Redesigning an antibody Fv against a transposase HTH domain

The starting design is an antibody Fv that sits against a helix and adjoining loop of its target, a transposase IS30-like HTH domain-containing protein from Bacillales.

Target: MNYTHFSIIERSQLEILYRLEWTNREIGEKLGRHHSAIAREKKRGSKDGTYSAEVAQAAYMERRAS

Starting design: VH: QVQLQQSGPDVVRPGVSVKISCKGSGYNFTNYYLHWVKQSHAKSLEWIGVIYFEFGVSKYNQKFKGKAAITVDKSSSTAYLELARLTSEDSAIYYCASTKDPPYLAYWGQGTSVTVSS VL: DIVLTQSPATLSVTPGDSVSLSCRASQTVSNRLHWYQQKSHESPRLLIKYASTRESGIPSRFSGSGSGTDFTLSINSVETEDFGMYFCQQTRGSSATFGAGTKLELK

The predicted pose of the binder on its target:
Amino acid sequence: MNYTHFSIIERSQLEILYRLEWTNREIGEKLGRHHSAIAREKKRGSKDGTYSAEVAQAAYMERRAS
Amino acid sequence: QVQLQQSGPDVVRPGVSVKISCKGSGYNFTNYYLHWVKQSHAKSLEWIGVIYFEFGVSKYNQKFKGKAAITVDKSSSTAYLELARLTSEDSAIYYCASTKDPPYLAYWGQGTSVTVSS
Amino acid sequence: DIVLTQSPATLSVTPGDSVSLSCRASQTVSNRLHWYQQKSHESPRLLIKYASTRESGIPSRFSGSGSGTDFTLSINSVETEDFGMYFCQQTRGSSATFGAGTKLELK
């Protein structure tokens, strides 16, 4: 179970791998994360069906500011 | 100013491989995408694939899997295209092209002519 | 794969003419359609990105329009330096695809 939050560096890497159309399993293996954690992060950081590290990081920061 | 300088023309025999280079200058290449594009004798351009310098991770056009291998050397800001088991159908001009933000190709090298001749 | 069909294949004009070049996609590419010019013995050059946004340094006589599947590159008052090949490229799909090009040549 991967409850560790993604760092901005990890989100940037995920965005690039997403743009290169790597699968969640491939991204998970690269980042040392379970593919379900990748799937969840993609869902949280997507706008108009496209993952953005900037959008994901901003949303995370807003959740922690409350 | 971004500049992409490619290696010179190659004339090679069928069945061997060739490796062509694309050296970037004028900026920090690590956060750029580097693409390779094939142009066969004034025909339409064919996208071969892309590599992201910082991670050395790539994606290929399915047509070129097993034919092309894209690699980078970050210390020299140089990308490479290796073409395997060459045939006359591989004779073409090969361009590198770079962009900071996908998807369009903003900066182009001068092209490298590869001629496969027996 | 998304197929791009460019028409006409060749367009013969006199300098001063205004022309339109067509690019049609087999599936919607939204605005992910870009235009390139390639003059004889030169590398391609980006003209228009995202269907209608001119790249910096490109003359205002070049303009792009369209979305979805039908796209047009317009050249208002062709100059002698404009002769060459024009390619469209889509980047919505997993592999970037180019059209076969339109040759703009002197009549």
């Amino acid at each position: 179970m991967n409850y560790t939050h993604f760092s901005i560096i990890e989100r940037s890497q995920l965005e690039i791998l997403y743009r290169l159309e790597w699968t969640n399993r491939e991204i998970g293996e690269k980042l040392g994360r379970h593919h379900s954690a990748i799937a969840r992060e993609k869902k949280r950081g997507s706008k108009d069906g496209t993952y953005s590290a900037e959008v994901a990081q901003a949303a995370y920061m807003e959740r922690r500011a409350s | 100013q971004v500049q992409l300088q490619q290696s010179g023309p190659d004339v090679v025999r069928p069945g061997v491989s060739v490796k062509i280079s694309c050296k970037g200058s004028g900026y920090n290449f690590t956060n750029y995408y580097l693409h390779w594009v094939k142009q066969s004798h004034a025909k339409s351009l064919e996208w071969i694939g892309v590599i992201y310098f910082e991670f050395g991770v790539s994606k290929y056009n399915q047509k070129f899997k097993g034919k092309a291998a894209i690699t980078v050397d970050k210390s020299s800001s140089t990308a490479y295209l290796e073409l395997a088991r060459l045939t006359s159908e591989d004779s073409a001009i090969y361009y590198c092209a770079s962009t900071k933000d996908p998807p369009y190709l903003a900066y182009w090298g001068q092209g490298t002519s590869v001629t496969v001749s027996s | 794969d998304i197929v791009l069909t460019q028409s006409p294949a060749t367009l013969s004009v006199t300098p001063g003419d205004s022309v339109s070049l067509s690019c049609r996609a087999s599936q919607t590419v939204s605005n992910r359609l870009h235009w390139y010019q390639q003059k004889s013995h030169e590398s391609p050059r980006l003209l228009i990105k995202y269907a209608s946004t001119r790249e910096s340094g490109i003359p205002s006589r070049f303009s792009g329009s369209g979305s979805g599947t039908d796209f047009t590159l317009s050249i208002n008052s062709v100059e002698t330096e404009d002769f060459g090949m024009y390619f469209c490229q889509q980047t919505r799909g997993s592999s970037a695809t180019f059209g076969a090009g339109t040759k703009l040549e002197l009549k």

Numbering runs sequentially along each chain, not by an antibody scheme. In CDR-H2, VH Tyr52 rests on target Ile16, VH Phe55 on target Gln13 and Ile16, and VH Val57 on target Leu17, Leu20 and Trp22. VH Ser58 makes a backbone hydrogen bond to target Trp22, while VH Lys59 lies along target Leu20 and forms a salt bridge with target Glu21. From the neighbouring loops, VH Tyr33 covers target Ile16 and Leu20, and VH Pro102 meets target Arg19.

Every structure and outcome here reflects a computed view of the interface, not a laboratory measurement. Each step alters the parent sequence, meaning the best design so far.

Step 1. Problem: What happens with VH Phe55Pro and Ser58Arg plus VL Gly93Gln and Ser94Tyr? Solution: The variant ranks worse and is dropped. It has no reliable placement on the target, so its contacts are unknown. Proline removes the aromatic ring that covered target Gln13 and Ile16 and may bend CDR-H2, though any of the changes could contribute.

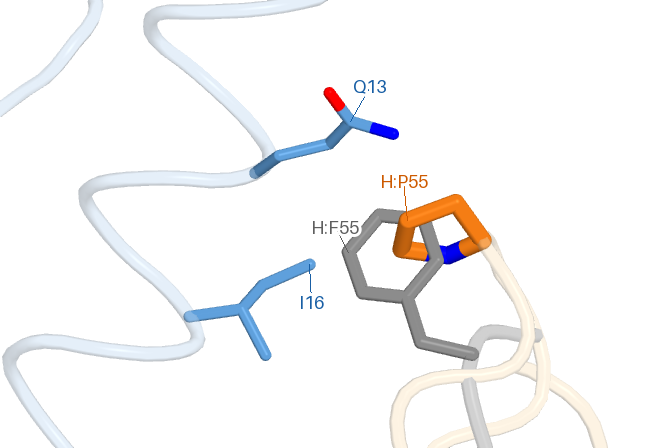
VH Phe55Pro beside target Gln13 and Ile16, with the old side chain gray, the new one orange and target residues blue. Only one of the repeated predictions is pictured each time, with dashes for its possible hydrogen bonds; only those that persist from model to model count as bonds in the text.

Step 2. Problem: How do VH Val50Trp, Tyr52Ser and Pro102Gln fare with VL Ser94His? Solution: Computed binding goes down, and the parent sequence stays. No clear binding mode emerges. Serine is probably too small to replace the tyrosine against target Ile16, and tryptophan may crowd a spot where valine only grazed target Leu20.

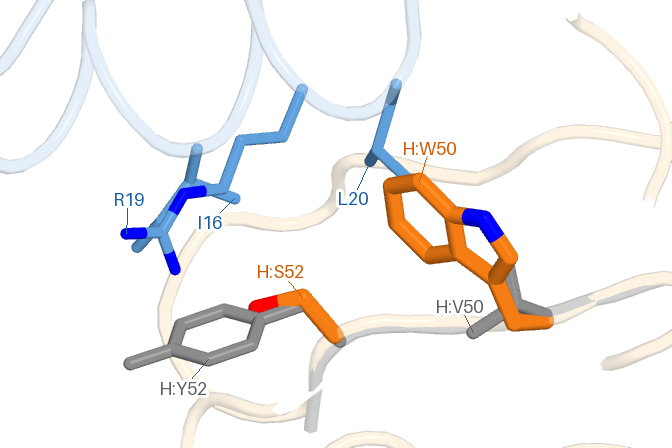
VH Val50Trp and Tyr52Ser near target Ile16, Arg19 and Leu20.

Step 3. Problem: What if CDR-H2 takes VH Tyr52Trp, Phe55Ser, Val57Gln and Lys59Asn? Solution: This design ranks lower and is set aside. Its position on the target is uncertain. Polar groups replace hydrophobic side chains that covered target Ile16, Leu17 and Leu20, and the charge paired with target Glu21 disappears; either loss could matter.

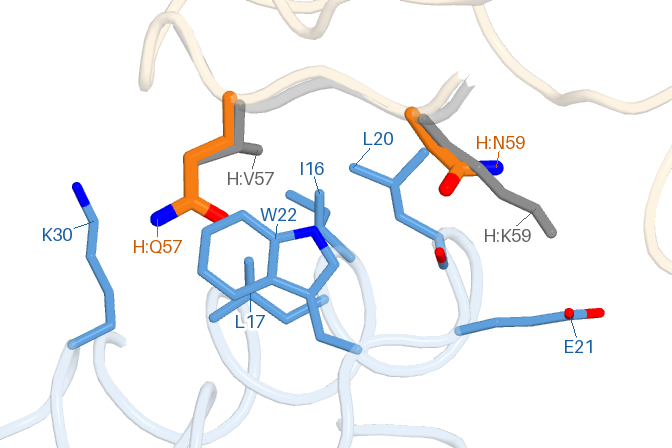
VH Val57Gln and Lys59Asn with target Leu17, Leu20, Glu21 and Trp22.

Step 4. Problem: What comes of pairing VH Ser58Met with VH Lys59Leu? Solution: The pair is predicted to bind more weakly and is not kept. Without a dependable structure the cause is an inference: leucine can mimic the hydrocarbon stem of lysine against target Leu20, but cannot form its salt bridge with target Glu21.

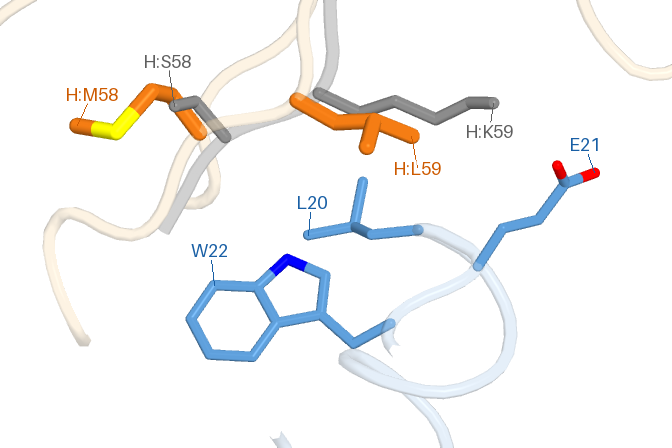
VH Lys59Leu and Ser58Met beside target Leu20, Glu21 and Trp22.

Step 5. Problem: Where do VH Val50Asn, Lys59His and Pro102Val plus VL Ser94Gly leave the design? Solution: It ranks worse, so the parent sequence stands. The prediction settles on no firm arrangement. Histidine, shorter than lysine and mostly neutral, is probably a poorer partner for target Glu21, and losing proline may loosen the loop at target Arg19.

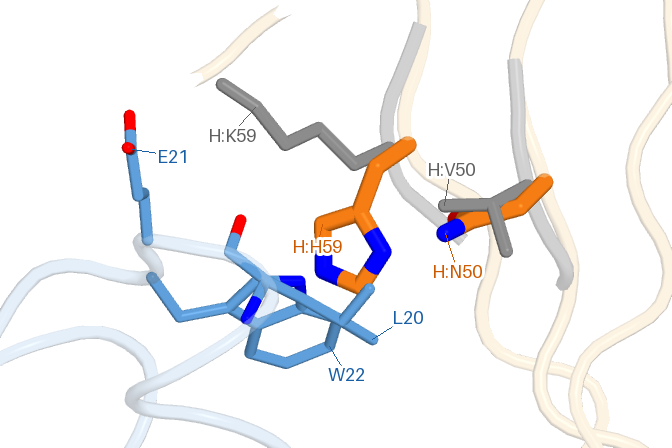
VH Lys59His and Val50Asn near target Leu20, Glu21 and Trp22.

Step 6. Problem: What is the effect of VH Tyr33Phe with VH Ser58Asp? Solution: The ranking is essentially unchanged, and the parent sequence is retained. Phenylalanine covers target Ile16 and Leu20 as tyrosine did, suggesting that the hydroxyl is dispensable. VH Asp58 only brushes target Trp22, and the backbone hydrogen bond goes without evident cost, although the changes could offset each other.

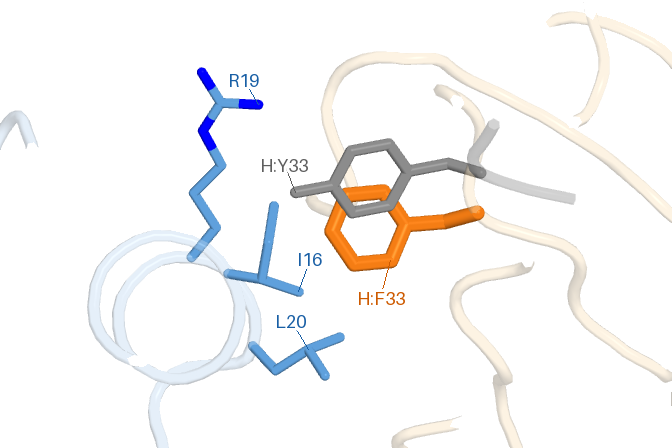
VH Tyr33Phe with target Ile16, Arg19 and Leu20.

Step 7. Problem: How does the design respond to VH Tyr33Glu and Ser58Met? Solution: Its computed binding goes down, and both changes are dropped. The complex cannot be modelled with confidence. Glutamate puts a charge where a ring lay on target Ile16 and Leu20, a likely mismatch, but the methionine also appeared in step 4 and may share the blame.

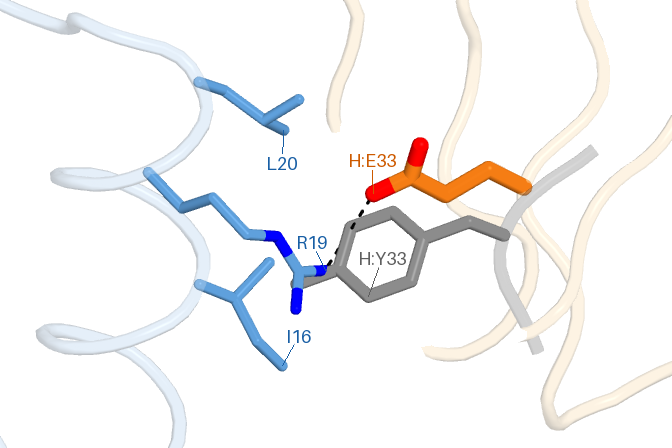
VH Tyr33Glu beside target Ile16, Arg19 and Leu20.

Step 8. Problem: What do VH Val50Lys and Phe55Ser do together? Solution: The variant ranks lower than the parent sequence, which stays. No trustworthy contacts can be read. Plausibly, serine leaves target Gln13 and Ile16 less covered, while lysine brings a charge that is costly to bury near target Leu20.

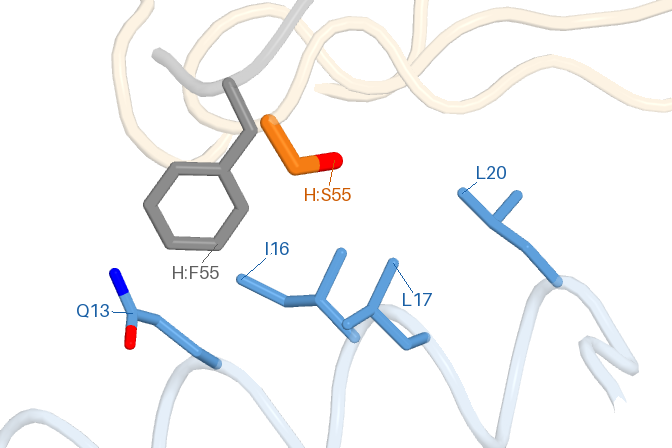
VH Phe55Ser near target Gln13, Ile16, Leu17 and Leu20.

Step 9. Problem: What follows from VH Tyr33Val, Phe55Leu, Ser58Arg and Pro102Asp? Solution: The Fv is predicted to bind more weakly, and nothing carries forward. Its placement is unresolved. Valine and leucine remain hydrophobic but may cover target Ile16 less well than the rings did. Aspartate could in principle pair with target Arg19, yet nothing shows that it does.

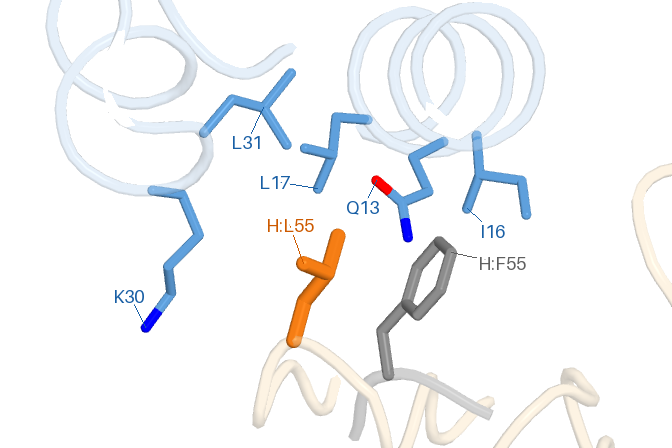
VH Phe55Leu with target Gln13, Ile16, Leu17 and Lys30.

Step 10. Problem: How does VH Val57Phe fare alongside VL Ser94Thr? Solution: This design ranks far better and becomes the parent sequence. Where valine met target Leu17, Leu20 and Trp22, VH Phe57 lies against target Gln13, Ile16, Leu17 and Lys30, and VH Phe55 now also reaches target Ser12. VL Thr94 only grazes target Glu21, as serine did. The broad ring, able to cover both hydrophobic residues and the stems of polar ones, is thus the likelier cause, though neither change is tested alone.

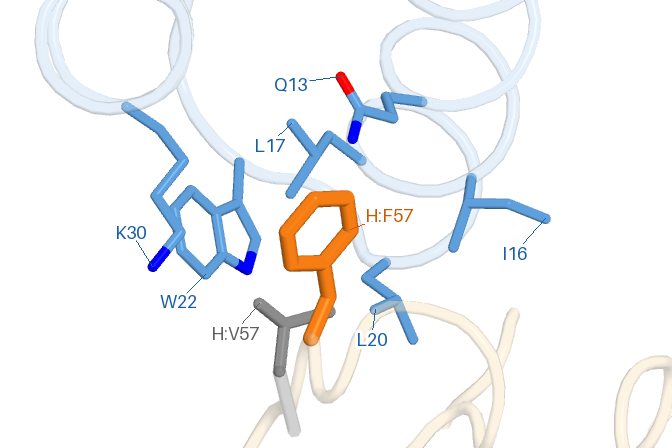
VH Val57Phe among target Gln13, Ile16, Leu17, Leu20, Trp22 and Lys30.

Step 11. Problem: What happens with VH Tyr33His, Val50Pro, Phe57Lys and Asp101Ser? Solution: Computed binding goes down sharply, and the parent sequence holds. No convincing complex forms in the prediction. Flexible, charged lysine probably substitutes poorly for the ring on target Ile16 and Leu17, and proline may distort the strand leading into CDR-H2.

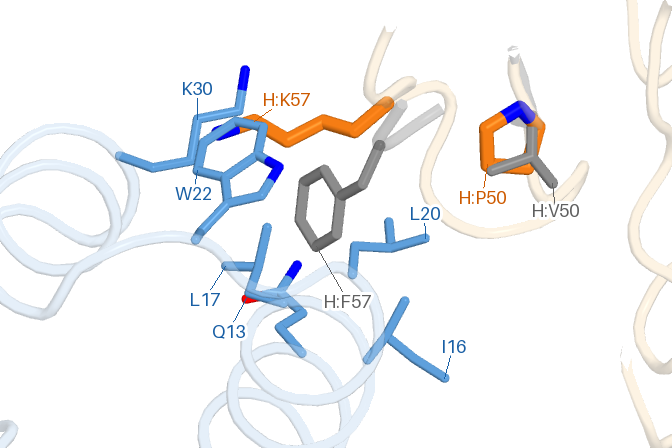
VH Phe57Lys and Val50Pro near target Ile16, Leu17, Leu20 and Lys30.

Step 12. Problem: What if VH Phe57Leu accompanies VL Thr94Asn? Solution: The result ranks worse and is not adopted. Leucine keeps contact with target Ile16 and Leu17 but no longer reaches target Gln13 or Lys30, while VL Asn94 remains at the fringe of target Glu21. This suggests that reach matters at VH position 57 as well as hydrophobicity.

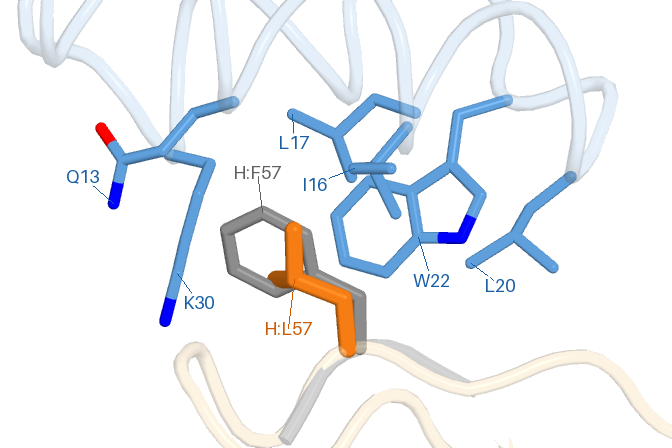
VH Phe57Leu beside target Gln13, Ile16, Leu17 and Lys30.

Step 13. Problem: What comes of VH Tyr33Ala with VL Thr94Trp? Solution: The variant is predicted to bind much more weakly and is discarded. VH Ala33 loses the contact with target Leu20, although VL Trp94 now leans on target Arg19 and Leu20, and VH Tyr52 also reaches that leucine. Either these new contacts cannot make up for the missing ring, or the tryptophan carries a cost of its own.

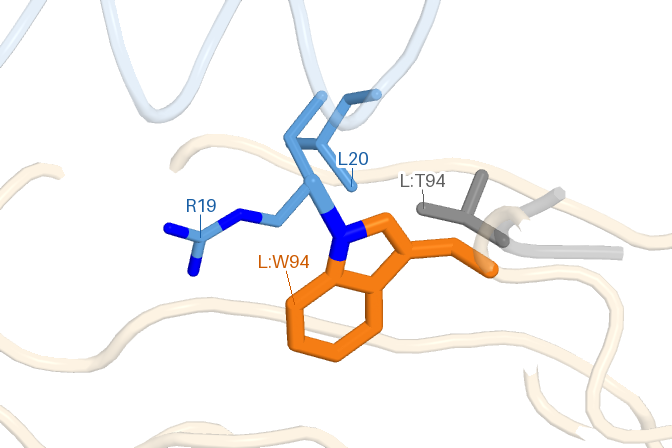
VL Thr94Trp with target Arg19 and Leu20.

Step 14. Problem: Where do VH Tyr52Gly and Phe55Lys plus VL Gly93Ala and Thr94Met lead? Solution: The design ranks far lower, leaving the parent sequence in place. Its binding geometry is uncertain. The original VL residues hardly met target Glu21, so the likelier cause is removal of the VH rings that together covered target Ser12, Gln13 and Ile16.

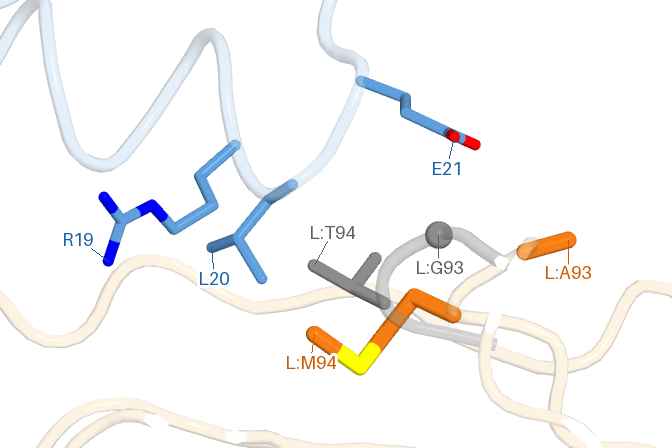
VL Thr94Met and Gly93Ala near target Arg19, Leu20 and Glu21.

Step 15. Problem: What is the effect of VH Tyr33Arg and Tyr52Pro? Solution: Computed binding goes down steeply, and neither change is kept. No reliable structure is available to explain it. Both tyrosines lay on hydrophobic residues, target Leu20 and Ile16 respectively, which a charged arginine and a compact proline probably cover poorly.

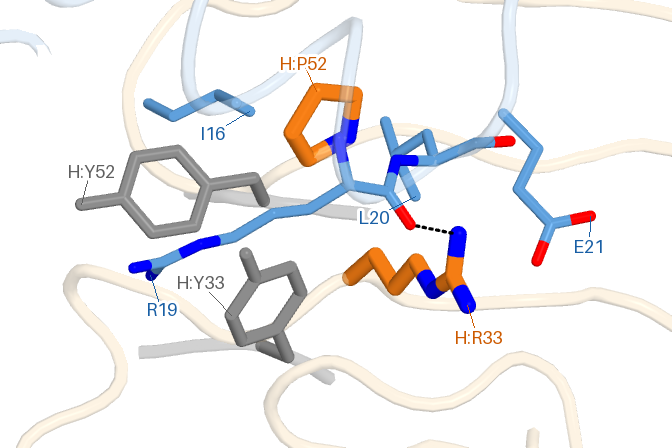
VH Tyr33Arg and Tyr52Pro beside target Ile16, Arg19, Leu20 and Glu21.

Step 16. Problem: How does the design respond to VH Phe29Leu, Leu34Met, Thr99Ser and Pro103Lys? Solution: It is predicted to bind more tightly, and all four changes enter the parent sequence. None of these positions touched the target consistently before, and only VH Lys103 does now, through a salt bridge with target Glu21. VH Lys59 trades its own bridge for a hydrogen bond to that glutamate's backbone. The new pairing plausibly helps, though the other changes may contribute by shaping the loops.

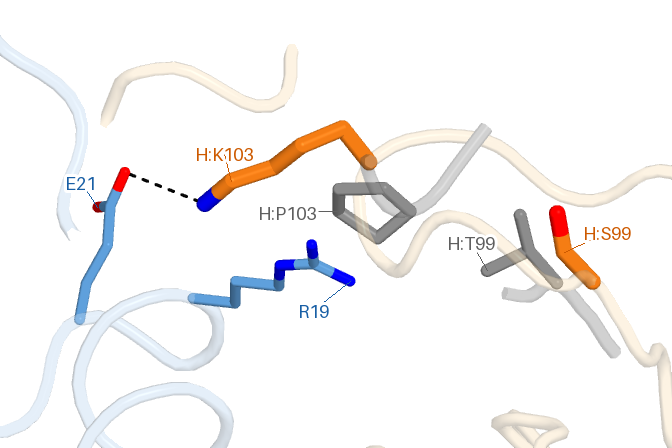
VH Pro103Lys and Thr99Ser with target Arg19 and Glu21.

Step 17. Problem: What do VH Val50Tyr, Phe57Asn and Ser58Trp do with VL Arg32His? Solution: The variant ranks far worse, and the parent sequence remains. The Fv cannot be placed with any assurance. Asparagine removes the ring spanning target Gln13, Ile16, Leu17 and Lys30, and histidine probably forfeits the salt bridge between VL Arg32 and target Glu21. The added bulk may also interfere.

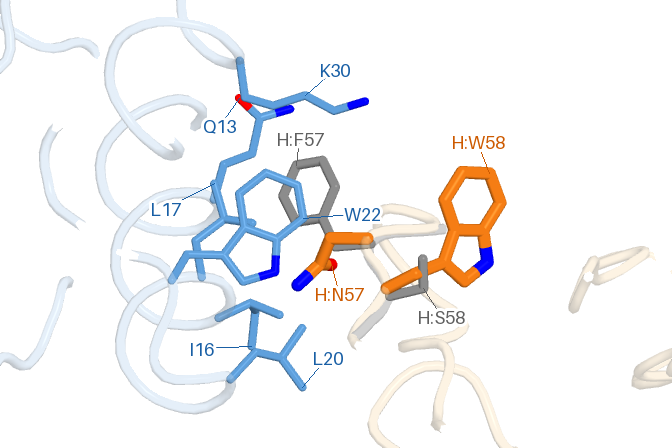
VH Phe57Asn and Ser58Trp near target Gln13, Ile16, Leu17, Trp22 and Lys30.

The best design overall comes from step 16 and carries VH Phe29Leu, Leu34Met, Val57Phe, Thr99Ser and Pro103Lys with VL Ser94Thr. It ranks far higher than the start, and its interface is predicted with moderate confidence.

Final design: VH: QVQLQQSGPDVVRPGVSVKISCKGSGYNLTNYYMHWVKQSHAKSLEWIGVIYFEFGFSKYNQKFKGKAAITVDKSSSTAYLELARLTSEDSAIYYCASSKDPKYLAYWGQGTSVTVSS VL: DIVLTQSPATLSVTPGDSVSLSCRASQTVSNRLHWYQQKSHESPRLLIKYASTRESGIPSRFSGSGSGTDFTLSINSVETEDFGMYFCQQTRGTSATFGAGTKLELK

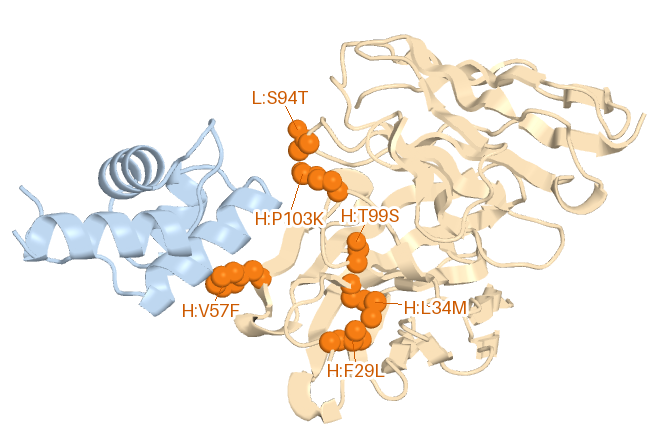
The whole final complex, with the target pale blue, the binder pale orange and side chains that differ from the start as orange spheres.

What does this target want from a binder? The predictions favor aromatic cover over the helix face around target Ile16, Leu17 and Leu20: tyrosine or phenylalanine at VH 33, tyrosine at VH 52, and phenylalanine at VH 55 and VH 57, the last reaching target Gln13 and Lys30. They also favor positive charge around target Glu21, with VH Lys103 and VL Arg32 pairing with its side chain and VH Lys59 bonding to its backbone. VH Pro102 against target Arg19 and VH Ser58 at target Trp22 complete the site, though the serine's hydrogen bond appears dispensable.

The predictions disfavor swapping those rings for small, polar or charged residues, or removing the positive charges near target Glu21. Even variants with leucine in place of a ring rank lower, as do all that replace VH Val50. Because the changes always come in groups, these preferences are inferred from patterns across steps.